# A minibinder for a biotin ligase

The surface we are looking at is a helix and its neighbouring loops on biotin--[acetyl-CoA-carboxylase] ligase from a Clostridiales bacterium. An 86-residue minibinder covers it with one face of a β-sheet. All structures and outcomes here are computed predictions, and none has been tested by experiment.

The target sequence is: MKKYYFDTLDSTNQEAKRTIRRGESGCFYVVADSQTSGRGQFEREFYSPPGGLYMSVCLTSGIRPDNACLTQAAAVAVCEAVEEMCGVRLGIKPVNDIIYKSKKAGGILVETTASHAGGDYYAVFGIGLNFREPPGGFPARLSGIAGHIFEHEVDRGALAEIISQRIFEYSKNFGSAEITGKYIERLVPHEGRN

The starting binder is: MLDLEIFEINRLSDGDVIIYFWVDIDDKSWILAIKVAKGLDEVTIQAKDEDGNLDIFKEKKEGDDLESYLELIKRVAKRKYEELRQ

On the target, the helix presents Thr180, Tyr183, Ile184 and Glu185, and leads into a loop carrying Leu187, His190 and Arg193. Pro94 lies alongside, as does a second helix bearing Gln72. The binder meets the nonpolar parts with Phe7, Tyr20 and Ile31, and the polar parts with residues such as Glu5, Glu8, Asn10 and Lys48. Throughout, residues numbered below 60 are the binder's, and higher ones are the target's.

Each trial makes one or more replacements in the working design, meaning the best so far, and is compared with it.

Trial 1. We begin with Tyr20→Phe, which improves predicted affinity for the target. On the binder's second strand, the tyrosine lies against target Thr180, Tyr183 and Ile184 and hydrogen-bonds to Gln72. Phenylalanine gives up that bond but keeps the packing. Burying a hydroxyl means stripping away its water, and perhaps the bond does not repay that cost here. Phe20 joins the working design.

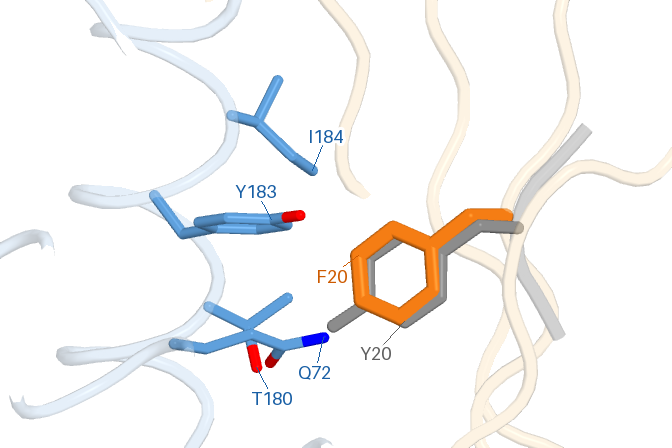
Tyr20→Phe beside target Gln72, Thr180, Tyr183 and Ile184, with the old side chain in gray, the new one in orange and the target's residues in blue. Throughout, dashed lines are the polar contacts of just the one model drawn; the text counts only contacts that most of the models share.

Trial 2. Phe20→Ile is predicted to weaken binding greatly. The ring rests on target Thr180, Tyr183 and Ile184, whereas the isoleucine variant has no reliable placement on the target. Being hydrophobic is apparently not enough: a shorter, branched side chain probably cannot cover the surface that either aromatic ring does. We keep Phe20.

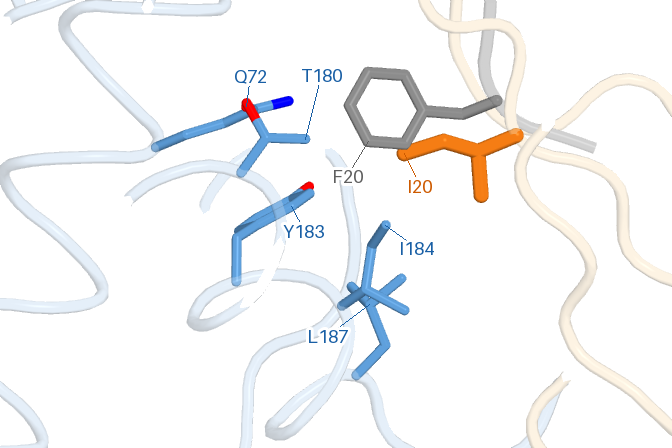
Phe20→Ile with target Gln72, Thr180, Tyr183, Ile184 and Leu187.

Trial 3. There is reason to expect that Ser13→Glu makes binding neither stronger nor weaker. From its binder loop, the serine only grazes target Arg64. Glutamate lies against that arginine, but no salt bridge appears despite the opposite charges. An extra contact at an exposed edge may simply be worth little, and Ser13 stays.

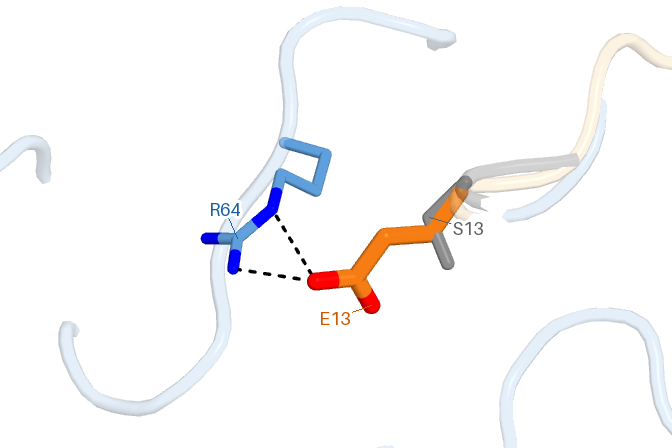
Ser13→Glu next to target Arg64.

Trial 4. With Ala33→Met, the binder likely ranks below the working design. The alanine, on the third strand, is just within reach of target Thr180 and Ile184. Methionine presses against Ile184, and the binder settles in a different position. New contacts form, including a backbone hydrogen bond from Ser13 to target Gly175, but Phe7 leaves Leu187, Glu8 stops packing against Tyr183, and Phe20 trades Thr180 for Leu187. The extra bulk seems to disturb the surrounding fit, so we keep alanine.

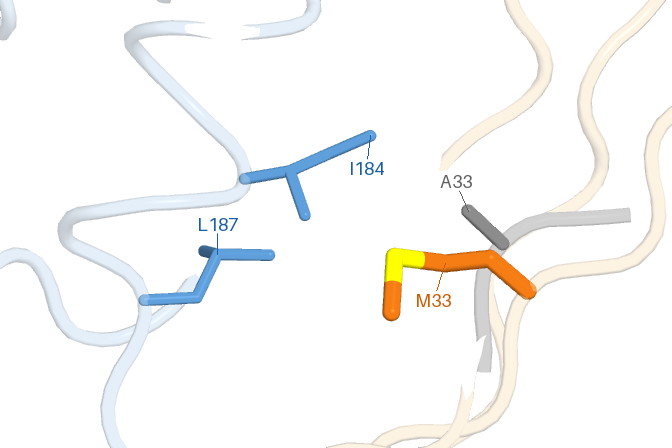
Ala33→Met near target Ile184 and Leu187, with the old binder laid onto the new pose.

Trial 5. Next comes Glu8→Tyr, which lowers predicted affinity. The first-strand glutamate hydrogen-bonds to target Gln72 and Tyr183. Tyrosine loses those bonds, instead nestling among Ala68, Gln72, Val95 and Tyr183 and bonding to the Val95 backbone. The binder moves, gaining contacts with target Gly175 and Ala177, while Phe7 comes off Leu187 and both Ile31 and Lys48 lose their packing against Ile184. A well-surrounded side chain can evidently cost more elsewhere than it earns locally. Glu8 remains.

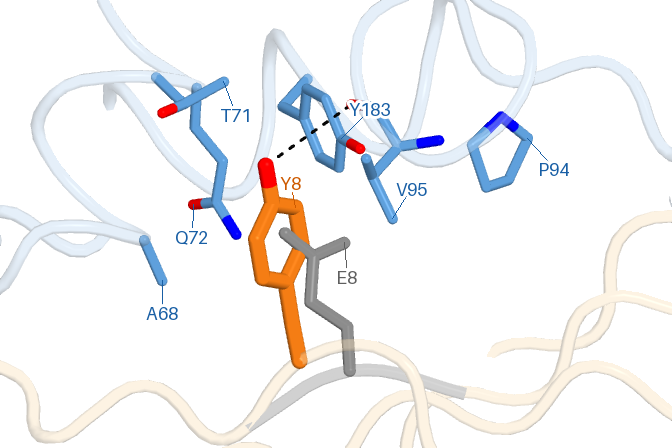
Glu8→Tyr among target Ala68, Thr71, Gln72, Pro94, Val95 and Tyr183.

Trial 6. Lys48→Tyr sharply weakens modelled binding. The lysine reaches from the fourth strand, lies along target Ile184 and Glu185, and hydrogen-bonds to the backbone of those residues and Leu187. This is the end of a helix, where exposed carbonyl oxygens welcome a positive amino group. Tyrosine cannot cap the helix that way, which may be why the variant finds no convincing binding position. We retain Lys48.

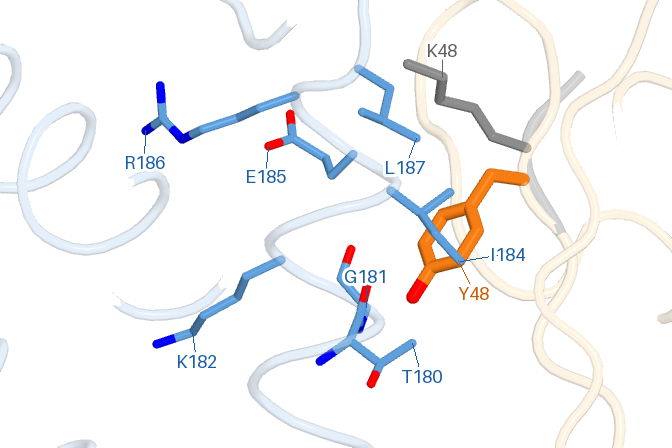
Lys48→Tyr, with the variant laid onto the earlier design's pose, beside target Thr180, Gly181, Lys182 and Ile184 through Leu187.

Trial 7. We have reason to expect that Phe7→Tyr makes binding much weaker. Phe7, on the first strand, sits against target Pro94 and Leu187. With just a hydroxyl added, the complex can no longer be predicted with confidence. That nonpolar spot plausibly has no room for a larger side chain, and may offer the hydroxyl no partner. Phe7 stays.

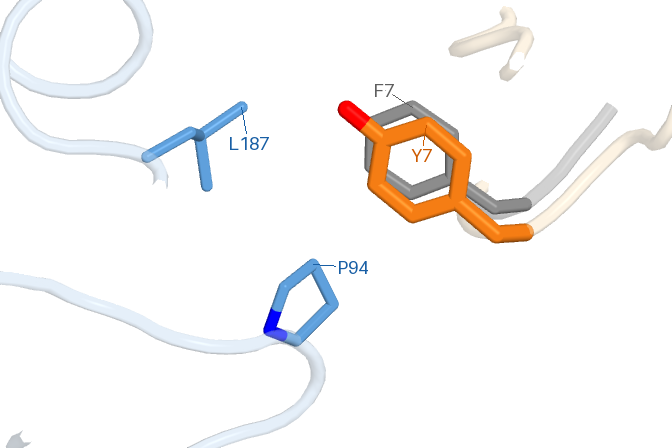
Phe7→Tyr beside target Pro94 and Leu187.

Trial 8. With Lys35→Arg, the binder likely ranks far above the working design. The third-strand lysine has no consistent contact with the target. Arginine hydrogen-bonds to the backbone of target Gly175 and Ser176, and to Thr180; elsewhere, binder Asp24 gains a salt bridge with Arg193. Since the charge is unchanged, the benefit probably comes from the guanidinium group, which reaches farther and donates hydrogen bonds across a broader front. We carry Arg35 forward.

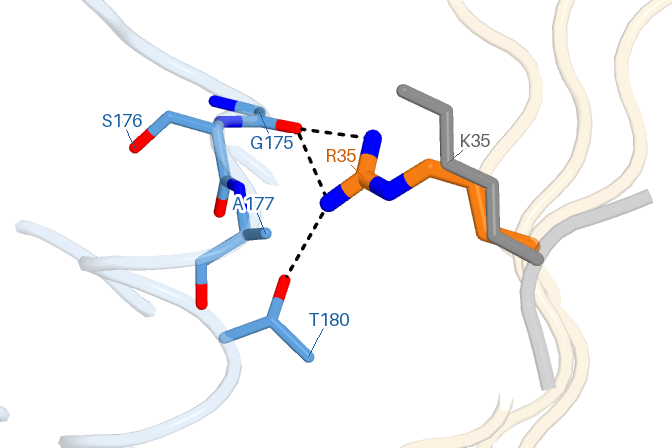
Lys35→Arg with target Gly175, Ser176, Ala177 and Thr180.

Trial 9. Now a pair, Asp3→Glu + Ile56→Ala, which reduces predicted affinity. Asp3 on the first strand brushes target Arg193, and Ile56 on the fifth brushes Ala177; neither new residue holds a contact. Binder Asp24 gains packing against Arg193, but Arg11 loses its backbone hydrogen bond to target Asp66. These small changes do not tell us which replacement is responsible, and we keep neither.

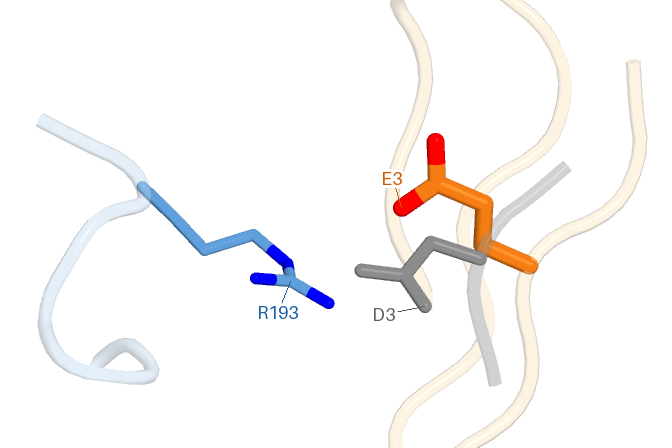
Asp3→Glu near target Arg193.

Trial 10. Ala33→Leu is expected to weaken binding. For all its extra size, leucine only skims target Thr180 and Ile184. Meanwhile binder Phe20 and Gln46 both lose their packing against Thr180, although Gln46 gains a hydrogen bond to it. As with methionine, a larger residue appears to unsettle its neighbours. Ala33 remains.

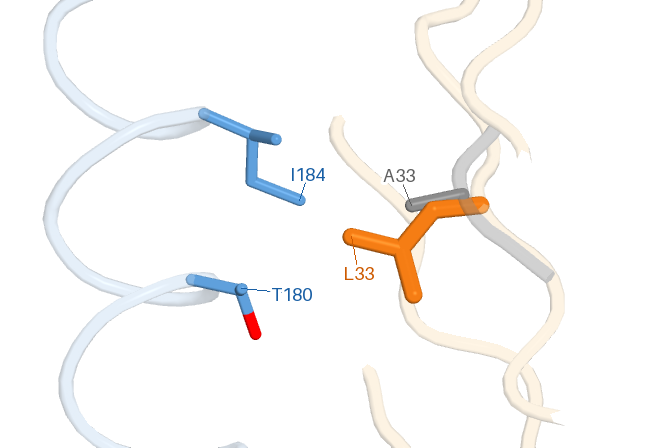
Ala33→Leu beside target Thr180 and Ile184.

Trial 11. There is reason to expect that Phe20→Ile, now tried with Arg35 present, makes binding far weaker. Again, removing the ring that covers target Thr180, Tyr183 and Ile184 leaves no trustworthy model of the complex. The arginine's hydrogen bonds apparently cannot make up for this central packing, so Phe20 stays.

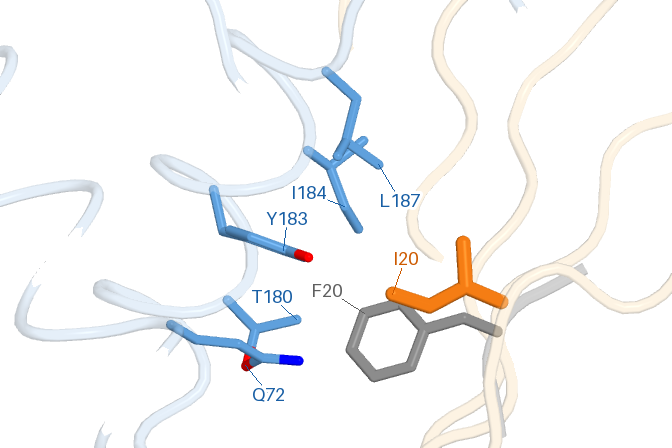
Phe20→Ile amid target Gln72, Thr180, Tyr183, Ile184 and Leu187.

Trial 12. With Glu8→Gln + Gln46→Leu, the binder is predicted to fall below the working design. Gln8 preserves the hydrogen bonds to target Gln72 and Tyr183. On the fourth strand, Gln46 bonds to the backbone of target Ala177 and lies against Ala177 and Thr180, whereas leucine makes only glancing contact with Gly181 and Ile184. Binder Leu54 also loses Glu185, while Trp22 gains Arg193. Position 46 is the more obvious suspect, but the lost charge at position 8 could matter too. Neither replacement is kept.

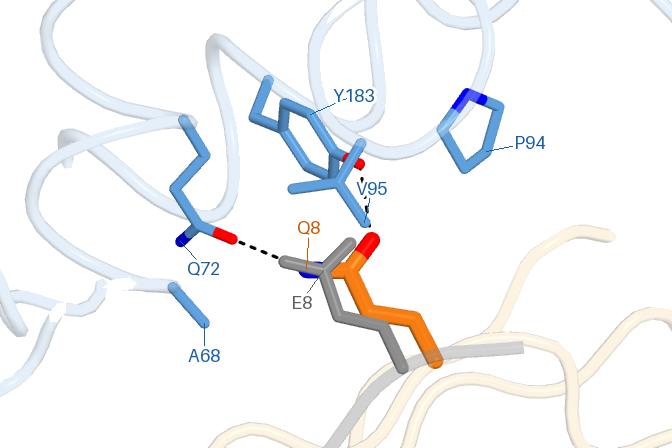
Glu8→Gln among target Ala68, Gln72, Pro94, Val95 and Tyr183.

Trial 13. Another pair, Asp3→Glu + Gln46→His, greatly lowers predicted affinity. Glu3 again loses the faint contact with target Arg193. His46 touches a longer stretch of the target helix, at Ala177, Thr180, Gly181 and Ile184, but lacks glutamine's bond to the Ala177 backbone. That bond may matter more than added packing, although neither replacement is tried alone. The working design is unchanged.

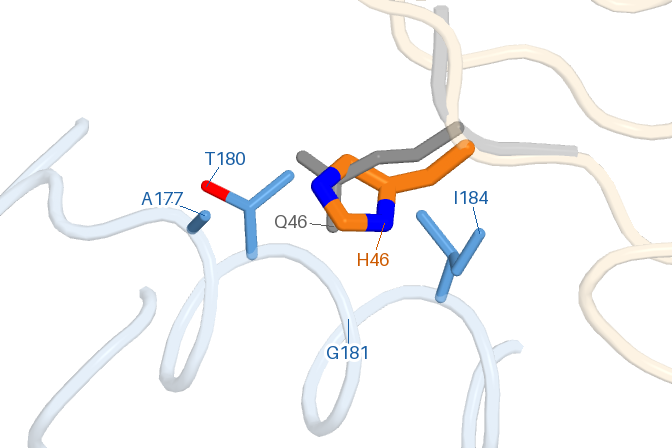
Gln46→His along target Ala177, Thr180, Gly181 and Ile184.

Trial 14. Phe7→Trp is predicted to weaken binding severely. Tryptophan keeps the contacts with target Pro94 and Leu187 and extends to Tyr183, while binder Glu8 loses its own packing against that tyrosine. Taken with the Tyr7 result, this suggests a space that fits phenylalanine and tolerates little more. We keep Phe7.

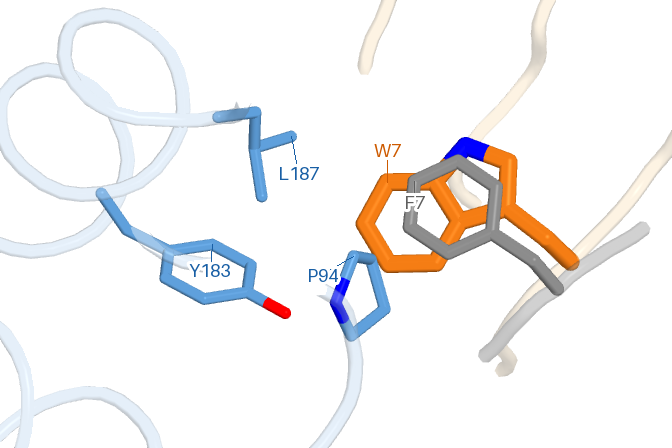
Phe7→Trp with target Pro94, Tyr183 and Leu187.

Trial 15. We can expect Ile9→Val + Ala47→Ser to make binding stronger. Position 9, on the first strand, has only marginal contact with target Asp66 before and after, and the same holds for position 47, on the fourth, with Ile184. The contacts do not explain the gain, and we cannot credit either replacement separately. Both enter the working design.

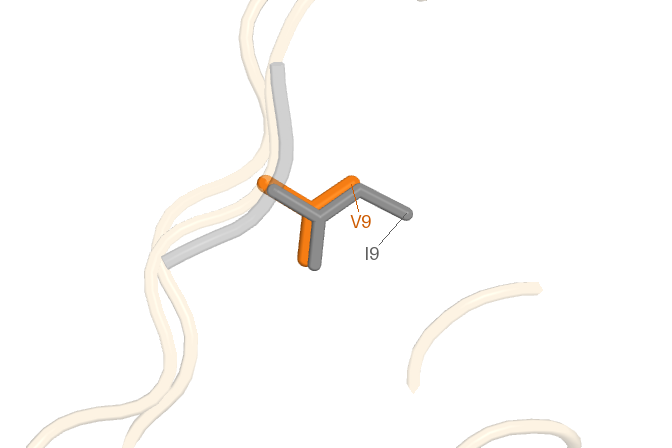
Ile9→Val, with no target residue close enough to be drawn.

Trial 16. With Arg35→Glu, the binder likely ranks below the working design. Arginine donates a hydrogen bond to the backbone of target Gly175; glutamate cannot, and merely grazes Gly175 and Ala177. Binder Gln46 gains a bond to the Gly181 backbone but loses packing against Ala177, while Asn10 leaves Cys69 and Leu54 leaves Ile184. Together with the lysine result, this points to a need for a far-reaching donor. Arg35 stays.

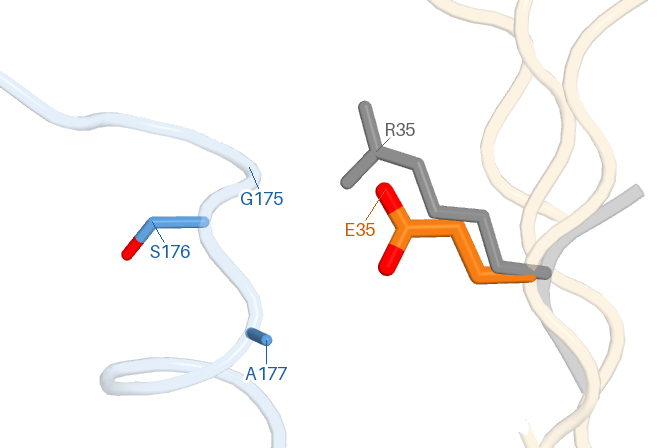
Arg35→Glu near target Gly175, Ser176 and Ala177.

Trial 17. The charge reversal Glu5→Lys leaves predicted affinity about as it is. The first-strand glutamate forms a salt bridge with target Arg193, which lysine scarcely contacts. That bridge seems dispensable, perhaps because it is exposed to water and binder Asp3 and Asp24 are also near the arginine. With nothing gained, we keep Glu5.

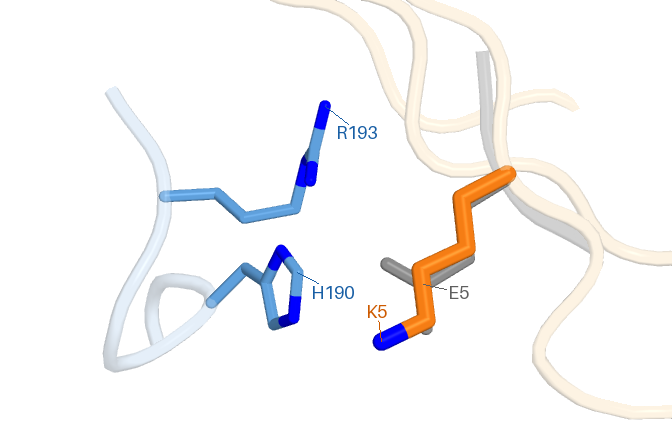
Glu5→Lys beside target His190 and Arg193.

Trial 18. Ala33→Phe greatly weakens modelled binding. Where alanine hardly meets target Thr180 and Ile184, the ring pushes against Ile184 and Leu187, and the binder is displaced. Ser13 gains a backbone bond to target Gly175, but Phe7 loses its packing with Leu187, Glu8 with Tyr183, and Asn10 with Ala68. This echoes methionine, and suggests that the sheet needs a small residue here to sit properly. Ala33 stays.

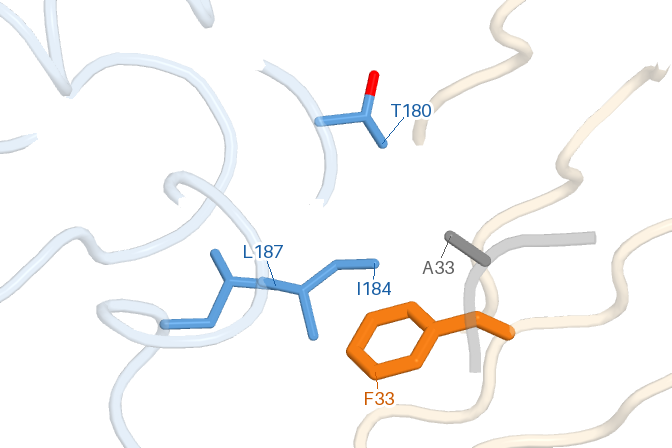
Ala33→Phe with target Thr180, Ile184 and Leu187.

The best design overall is the one from trial 15, carrying Ile9→Val + Tyr20→Phe + Lys35→Arg + Ala47→Ser. It is predicted to bind far better than the starting design, and its interface is modelled with confidence.

Its sequence is: MLDLEIFEVNRLSDGDVIIFFWVDIDDKSWILAIRVAKGLDEVTIQSKDEDGNLDIFKEKKEGDDLESYLELIKRVAKRKYEELRQ

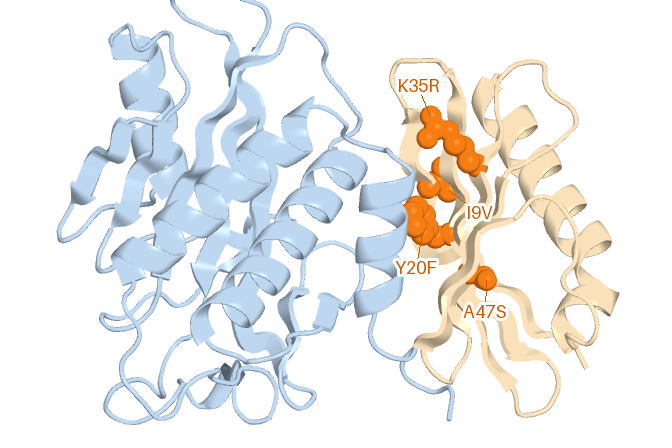
The whole final complex, with the target in pale blue, the binder in pale orange and the side chains that differ from the start as orange spheres.

So what does this target want from a binder? At the centre, the predictions favor phenylalanine at binder position 20, over target Thr180, Tyr183 and Ile184, and at position 7, against Pro94 and Leu187. Binder Ile31, Trp22 and Leu54 extend that packing, though they are never varied. Position 33 does best as alanine, even though it seems to leave a gap.

Around that centre, the predictions favor side chains that hydrogen-bond to the target's backbone: Arg35 at Gly175, Lys48 at the helix's far end and, less certainly, Gln46 at Ala177. They also support keeping Glu8 paired with target Gln72 and Tyr183. Val9 and Ser47 are favored as a pair, for reasons we cannot see, while the charge changes tried at binder positions 5 and 13 make little difference.

The things to avoid, on these predictions, are a larger ring at position 7, isoleucine in place of the ring at 20, tyrosine at 8 or 48, an acid at 35 and added bulk at 33. A new contact is seldom worth having here if it pulls the rest of the sheet off the target.